# Editing an antibody Fv against a cold shock DNA-binding protein

The target was a transcriptional regulator from Alphaproteobacteria, a cold shock DNA-binding protein.

Target sequence: METIQDNNRQDENSLTGIVKWFNPGKGYGFIAPDQGGNDIFVHISAVQHAGLRKLNEGERVRFALQQREGRVAAIGIERLH

Starting Fv, numbered sequentially along each chain: VH: QVQLQESGPGLVKPSETLSLTCTVSGFSITLDDWHWVRQAPGKGLEWLGVIYPNGNTNYNTPFTSRLTISVDTSKNQFSLKLSSVTAADTAVYYCARLDIFGDYHWGQGTLVTVSS VL: EIVLTQSPDFQSVTPKEKVTITCRASQSEGFILHWYQQKPDQSPKLLIKHRDTLVSGIPSRFSGSGSGTDFTLTINSLEAEDAATYYCQQTSYSSSTFGQGTKLEIK

Modelled complex:
Amino acid sequence: METIQDNNRQDENSLTGIVKWFNPGKGYGFIAPDQGGNDIFVHISAVQHAGLRKLNEGERVRFALQQREGRVAAIGIERLH
Amino acid sequence: QVQLQESGPGLVKPSETLSLTCTVSGFSITLDDWHWVRQAPGKGLEWLGVIYPNGNTNYNTPFTSRLTISVDTSKNQFSLKLSSVTAADTAVYYCARLDIFGDYHWGQGTLVTVSS
Amino acid sequence: EIVLTQSPDFQSVTPKEKVTITCRASQSEGFILHWYQQKPDQSPKLLIKHRDTLVSGIPSRFSGSGSGTDFTLTINSLEAEDAATYYCQQTSYSSSTFGQGTKLEIK
């Protein structure tokens, strides 16, 4: 199983949060960050880059933020526990 | 803005290697997933393969023995080599970027003709 | 391998009518689905991304829907300019594949 880290992280270290929902049929979901603020978009490709098939609601994760063209998404997903 | 531009010879002889380069501007090639797609005249779209930031590749099954996708990070480019070409490989070739939002961004496309 | 099968291959339609094009995937999860329009001698143009999100600048008569393995592109009131070939595309970490296309002509 390949572990992939994206070198273009906006934040120096990972954030943590709870998967609010993830729909593998839609190919995306959202993470509620522990720090609060807006829910963070996560695309299925970022989940698959981490060697995971999907995320489960309520699951704790570590992730980084990345900004592209004024939009923010989670990358570098790691399951916690 | 991020732009993708294909370049390479427009004419390739049968049995030789088709070689194309995609030049990426406005974005680092080390970040997203980089794809090649082609379309033969009058035919549908055909995915060829992808190269990831870590240098790993995944190729469409019919092409696994002939296709090589590579990256040159110092030039911010990725490349396609397709060996042992025939007339069936005549097509418009596109490079593409799959971004972290799941959006697929296309290059301009370049016609490559395989002919004697 | 995720295979996409479009239906119909060809459809001849009258302006102002509702047009429905379907795309059936060989599996129900693990990918994002997009729809493209392609006119002769042009590059594909993205219409609908992420199954049902209308791309900025695309007329609101276009919509996408679907769940499981069945996805639909709908043109609610066909205009003459909509004559084109339409493709569904899946994208995933491991691949990106296309349906065989649906050619739409005006009667």

All structures and binding outcomes were predicted from modelled interfaces, and none was measured.

## Design 1: VL Ile32Val

VL Ile32, in CDR-L1, rested against target Gly27 and His43. The edit to valine was scored. Predicted verdict: a large gain.

Val32 only grazed target Lys26, Gly27, His43 and Ile44. VL His50 now lay against target Tyr28 and VL Asp52 formed a salt bridge with target Lys26, while VL Glu29 and Gly30 let go of target Pro24. The shorter side chain may have let CDR-L2 settle closer. This became the parent sequence.

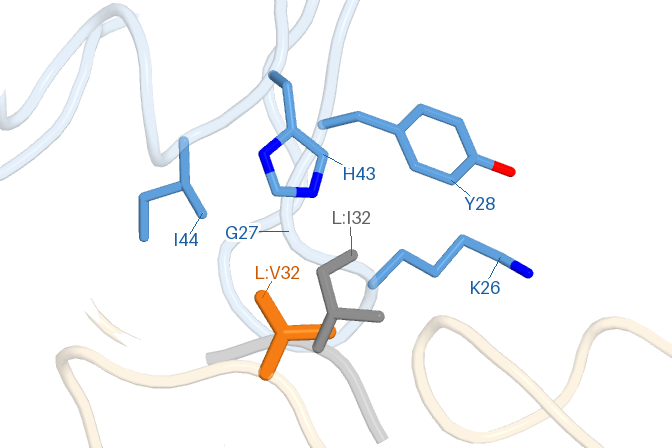
VL Ile32Val near target Lys26, Gly27 and His43, with the old side chain gray, the new one orange and target residues blue. These views use one predicted model apiece and draw its polar contacts as dashes; the text follows the consensus of the predictions, so the two can differ.

## Design 2: VL Glu29Val, Val32Ile and Arg51Ala

In the parent sequence, VL Glu29 paired with target Arg53, VL Val32 made its light contacts, and VL Arg51 touched target Gly25 near the similarly charged Lys26. These edits were predicted to render the binder far less potent at binding.

No reliable pose emerged. Undoing the valine edit plausibly contributed, but the effects could not be separated.

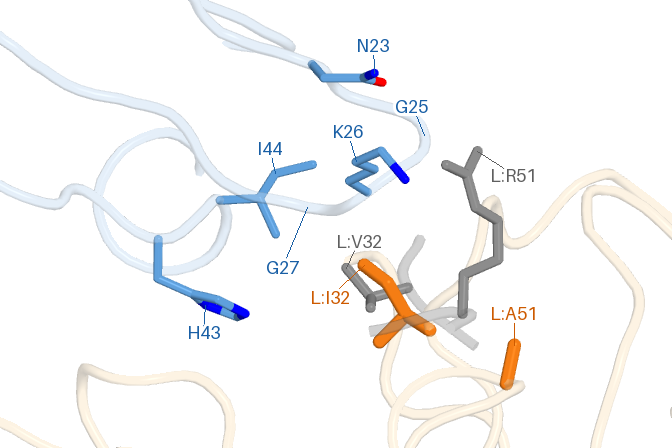
VL Val32Ile and Arg51Ala near target Gly25, Lys26, Gly27 and His43.

## Design 3: VL Thr53Val

VL Thr53, in CDR-L2, brushed target Tyr28. Given valine there, the binder was expected to bind about as well as the parent sequence.

Val53 held no lasting contact, and VL His50 lost its packing against target Tyr28. The threonine hydroxyl seemed to matter little, and the edit was not kept.

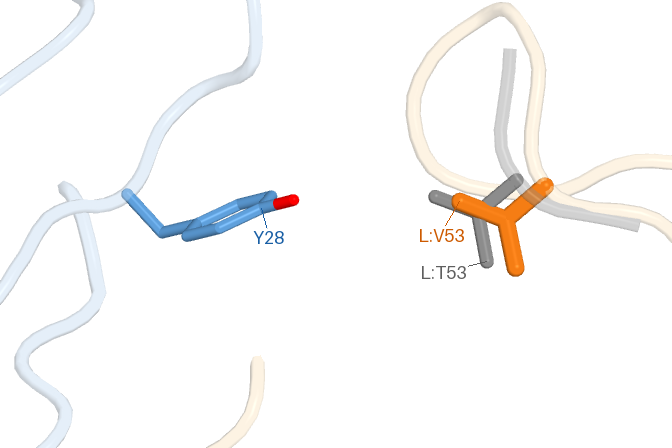
VL Thr53Val beside target Tyr28.

## Design 4: VH Asp33Tyr, VL His50Tyr and Tyr93Ser

VH Asp33 hydrogen-bonded to target His49. VL His50 met target Tyr28 and hydrogen-bonded to His43. VL Tyr93 lay against target Gln48 and His49, with a backbone hydrogen bond to Gln48. Edited at all three, the binder was predicted to bind much less strongly.

The complex could not be modelled with confidence. Each edit disturbed a hydrogen-bonding residue, so any could have been responsible.

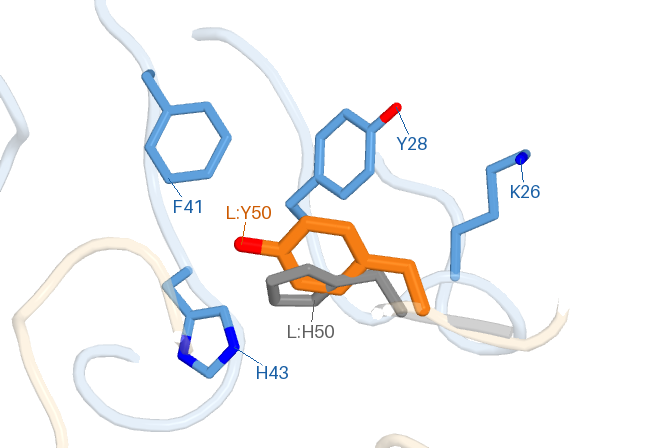
VL His50Tyr among target Lys26, Tyr28, Phe41 and His43.

## Design 5: VH Thr57Ile, VL Leu33Ile and Arg51Asp

VH Thr57 and VL Leu33 had no persistent target contact, while VL Arg51 sat by target Gly25 and Lys26. With these edits considered together, predicted affinity fell far below that of the parent sequence.

An aspartate near a lysine looked attractive on charge alone, but no dependable pose appeared, leaving the loss unexplained.

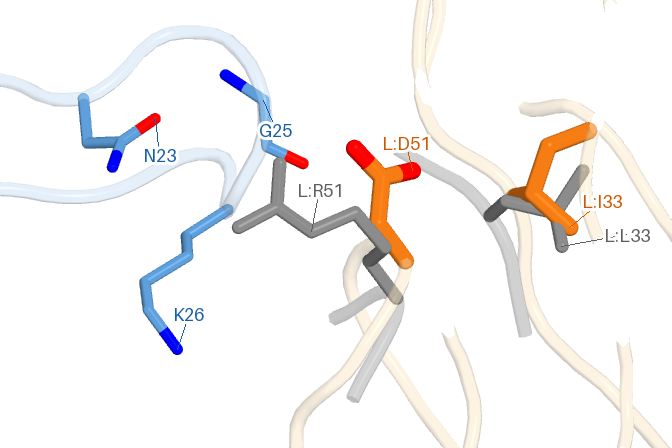
VL Arg51Asp and Leu33Ile overlaid on the parent pose, with target Asn23, Gly25 and Lys26.

## Design 6: VL Arg51Ile

VL Arg51, in CDR-L2, touched target Gly25 and held its positive charge near Lys26. The lone edit to isoleucine was scored. Predicted verdict: a loss.

Ile51 leaned on target Lys26. Packing also appeared between VH Tyr52 and target His49, VL Glu29 and target Pro24, and VL Val32 and target His43. The contacts did not explain the loss: removing a like-charge pairing and adding packing were not enough here.

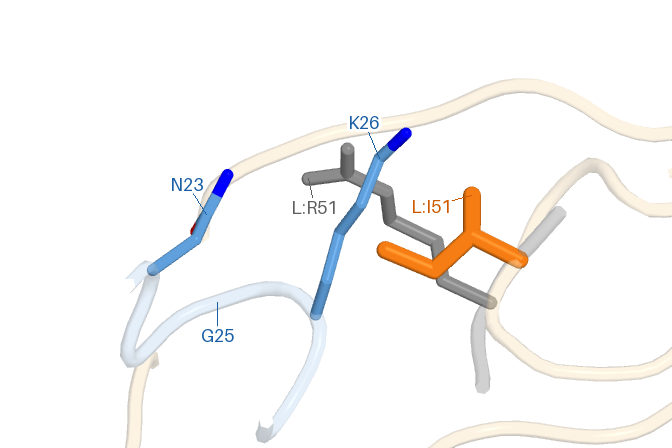
VL Arg51Ile near target Asn23, Gly25 and Lys26.

## Design 7: VL His50Thr

VL His50, in CDR-L2, sat against target Tyr28 and hydrogen-bonded to target His43. Threonine rendered the modelled binder far less potent at binding than the parent sequence.

Its placement was uncertain. Threonine can form hydrogen bonds, but probably lacked the reach and flat ring to serve both partners.

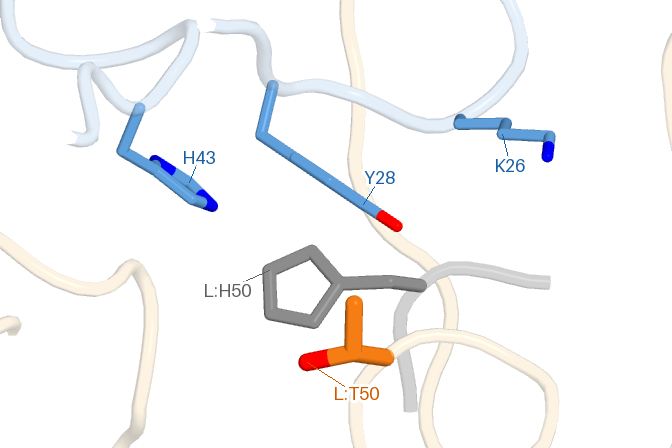
VL His50Thr near target Lys26, Tyr28 and His43.

## Design 8: VH Phe101Val, VL Arg51Gly and Tyr93Gln

VH Phe101, in CDR-H3, nestled among target Phe41, Arg68, Arg71, Val72 and Ala73. VL Arg51 touched target Gly25, and VL Tyr93 engaged target Gln48 and His49. Given these edits, the binder was expected to bind far worse.

The pose shifted. Val101 retained only target Phe41 and Arg71, Gly51 had no stable partner, and Gln93 preserved the tyrosine's contacts. VH Ile100 left target Ile75. New contacts, including a salt bridge from VH Asp99 to target Arg71, did not compensate. An underfilled phenylalanine site was a plausible cause, though not isolated.

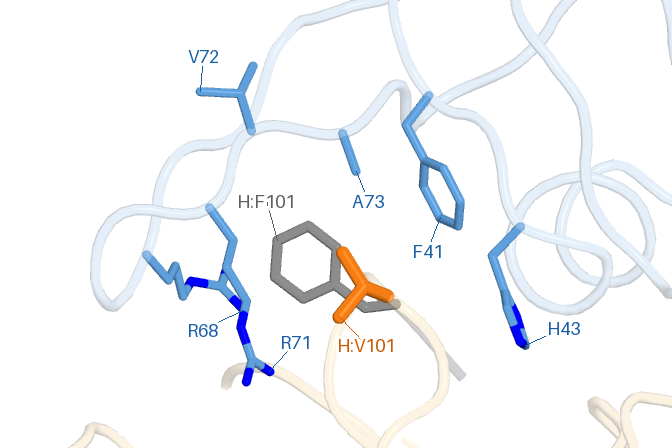
VH Phe101Val among target Phe41, Arg68, Arg71, Val72 and Ala73.

## Design 9: VH Asp103Leu

VH Asp103, in CDR-H3, formed a salt bridge with target Arg71. Edited to leucine, the binder was predicted to bind much less strongly.

No trustworthy pose was found. Leucine is similarly branched but uncharged, which suggested that the carboxylate mattered.

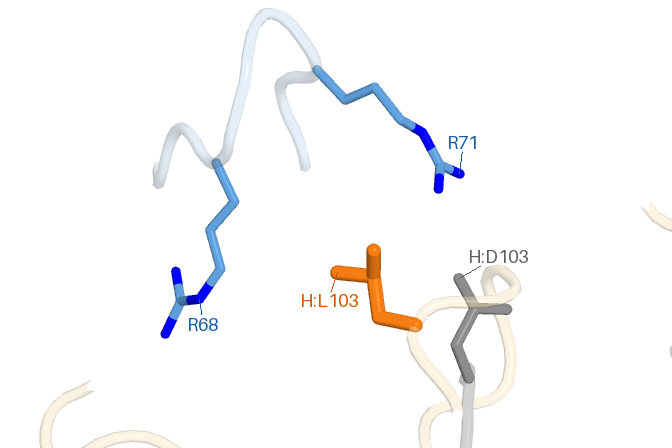
VH Asp103Leu overlaid on the parent pose, near target Arg68 and Arg71.

## Design 10: VH Thr30Arg

VH Thr30, in CDR-H1, had no consistent target partner. When arginine was considered, predicted affinity was neither clearly raised nor lowered.

Arg30 found no lasting partner either, which probably explained the tolerance. The parent sequence stayed unchanged.

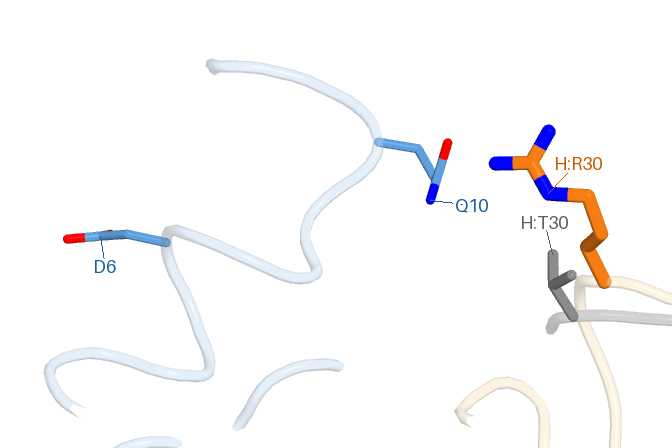
VH Thr30Arg with target Asp6 and Gln10.

## Design 11: VL Leu33Met

VL Leu33, in CDR-L1, made no sustained contact with the target. The edit to methionine was scored. Predicted verdict: a gain.

Met33 made none either, so contacts offered no explanation. Its flexible side chain may have adjusted packing beneath the loop. This became the parent sequence.

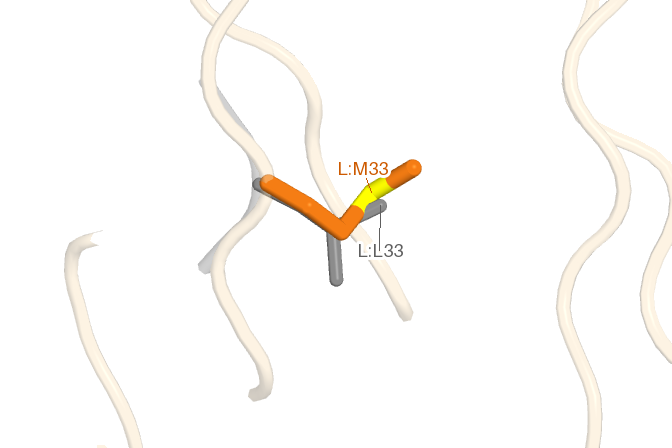
VL Leu33Met, with no target residue close enough to draw.

## Design 12: VH Phe101Tyr, VL Arg51His and Tyr93Gln

VH Phe101 occupied the patch around target Phe41 and Val72, VL Arg51 adjoined target Gly25 and Lys26, and VL Tyr93 met target Gln48 and His49. The edits were predicted to leave the binder far less potent at binding.

No convincing pose resulted. The added hydroxyl at VH 101 may have fitted poorly, but the VL edits could also have been responsible.

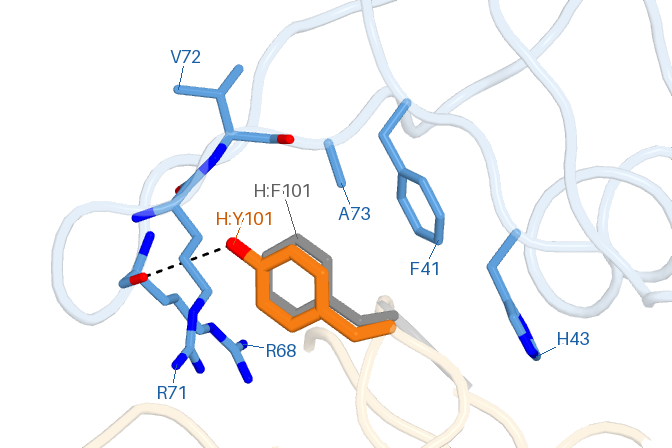
VH Phe101Tyr among target Phe41, Arg68, Arg71, Val72 and Ala73.

## Design 13: VH Gly102Arg

VH Gly102, in CDR-H3, skimmed target His43 and Ser45. Given arginine there, the binder was expected to bind far worse.

The binder could not be placed reliably. Arginine probably needed more room than was available, or disturbed a backbone shape that glycine allowed.

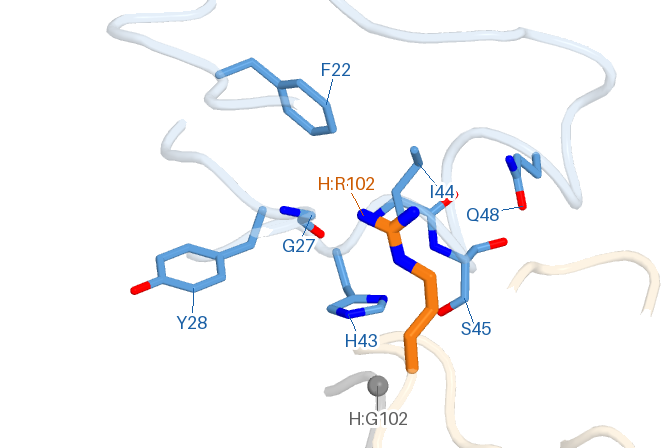
VH Gly102Arg overlaid on the parent pose, near target Tyr28, His43, Ile44 and Ser45.

## Design 14: VH Tyr52His and Tyr104Trp, VL Arg51Ile

VH Tyr52 grazed target His49, VH Tyr104 had no regular target contact, and VL Arg51 lay by target Gly25 and Lys26. With these edits, the binder was predicted to bind more strongly.

His52 still grazed target His49, Trp104 found no steady partner, and Ile51 rested on target Lys26. VH Leu31 gained packing against target Gln66 and Ile75, as did VH Pro53 against target His49. VH Ile100 left target Arg68, and VL Gly30 and Tyr93 lost their backbone hydrogen bonds to target Gln48.

Because Arg51Ile alone had been unfavorable, the gain probably depended on the VH edits or on the new context, which included VL Met33. All three edits entered the parent sequence.

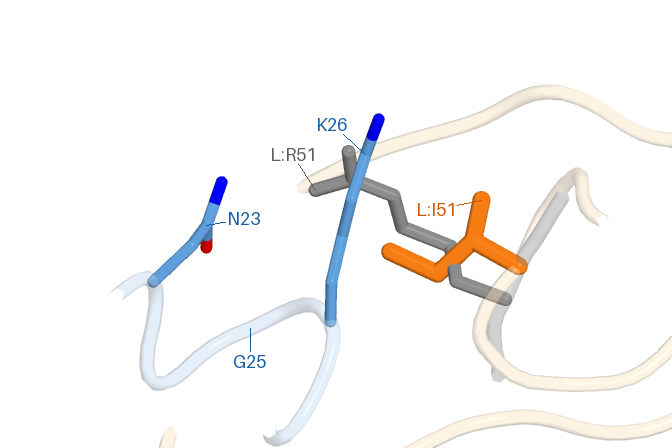
VL Arg51Ile beside target Asn23, Gly25 and Lys26.

## Design 15: VH His52Leu, VL Val32His and Tyr93His

VH His52 lightly touched target His49, VL Val32 now rested on target Lys26, and VL Tyr93 met target Gln48. Considered against the parent sequence, these edits sharply lowered predicted affinity.

The pose was unresolved. Crowding by histidine at VL 32 would fit the earlier preference for valine over isoleucine, but this design did not isolate it.

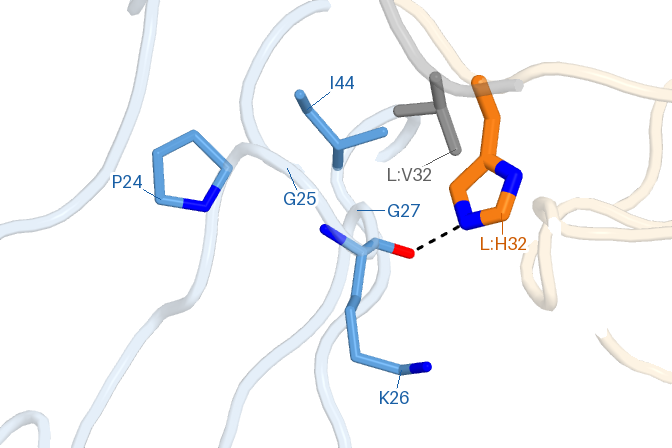
VL Val32His near target Pro24, Lys26, Gly27 and Ile44.

## Design 16: VH Phe101Pro

VH Phe101 still contacted target Phe41, Arg68, Arg71, Val72 and Ala73. The edit to proline was scored. Predicted verdict: a large loss.

No credible pose remained. Proline removes the aromatic ring and constrains the backbone, so lost packing and a distorted loop were both plausible.

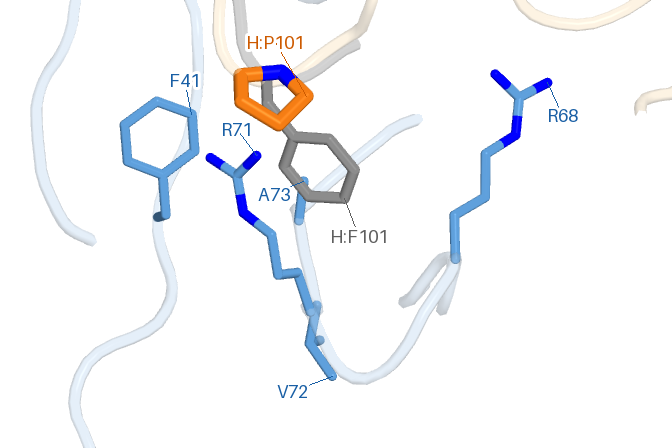
VH Phe101Pro overlaid on the parent pose, among target Phe41, Arg68, Arg71, Val72 and Ala73.

## Design 17: VH Ser28Phe

VH Ser28, in CDR-H1, shared a backbone hydrogen bond with target Arg68. Phenylalanine was predicted to leave the binder about equally potent at binding.

Phe28 held no stable contact, suggesting that this hydrogen bond was dispensable. The edit was not kept.

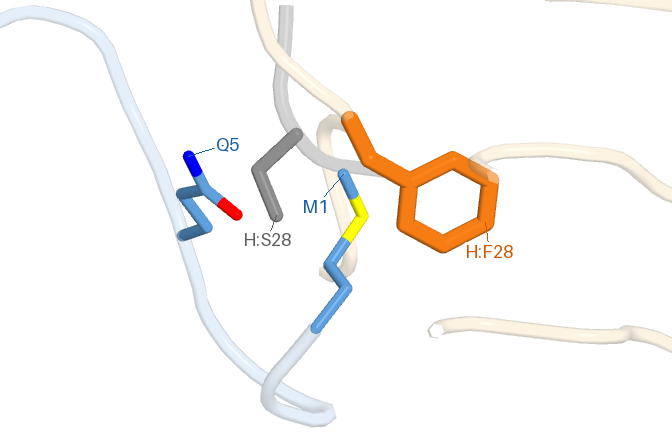
VH Ser28Phe with target Met1 and Gln5, the parent binder overlaid on the new pose.

## The resulting Fv

Design 14 was the best overall, with far better predicted binding than the starting Fv. It carried VH Tyr52His and Tyr104Trp, and VL Ile32Val, Leu33Met and Arg51Ile.

Final sequence: VH: QVQLQESGPGLVKPSETLSLTCTVSGFSITLDDWHWVRQAPGKGLEWLGVIHPNGNTNYNTPFTSRLTISVDTSKNQFSLKLSSVTAADTAVYYCARLDIFGDWHWGQGTLVTVSS VL: EIVLTQSPDFQSVTPKEKVTITCRASQSEGFVMHWYQQKPDQSPKLLIKHIDTLVSGIPSRFSGSGSGTDFTLTINSLEAEDAATYYCQQTSYSSSTFGQGTKLEIK

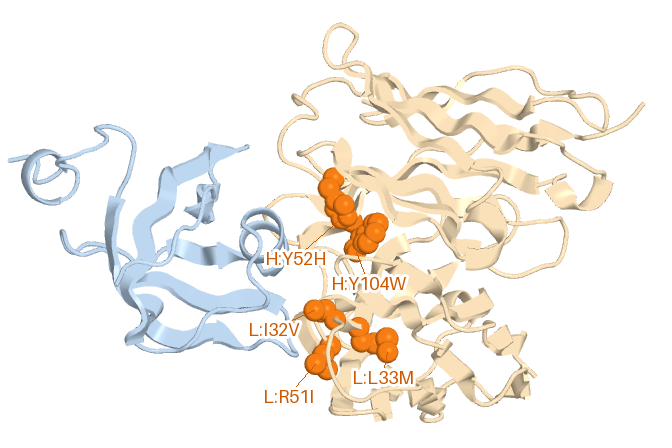
The whole final complex, with the target pale blue, the binder pale orange and side chains that differ from the start as orange spheres.

## What the predictions favored

In CDR-H3, the predictions favored phenylalanine at VH 101 against the target's Phe41 patch, glycine at VH 102, and an acidic side chain at VH 103 facing target Arg71. VH Leu31 and Ile100 added nonpolar packing around target Gln66 and Ile75, while VH Asp32 and Asp33 engaged target Arg68 and His49, respectively. None of these supporting residues was edited alone.

In VL, they favored a compact valine at 32 and histidine at 50, which met target Tyr28 and His43, with VL Asp52 pairing with target Lys26. Methionine at VL 33 helped without steady target contact. Isoleucine at VL 51 was retained only in combination with VH His52 and Trp104.

The clearest things to avoid were proline at VH 101, a bulky arginine at VH 102, a nonpolar replacement for VH Asp103 and a short one for VL His50. Every design replacing VL Tyr93 also fared badly, though always alongside other edits. The edits tried at VH 28, VH 30 and VL 53 made little predicted difference.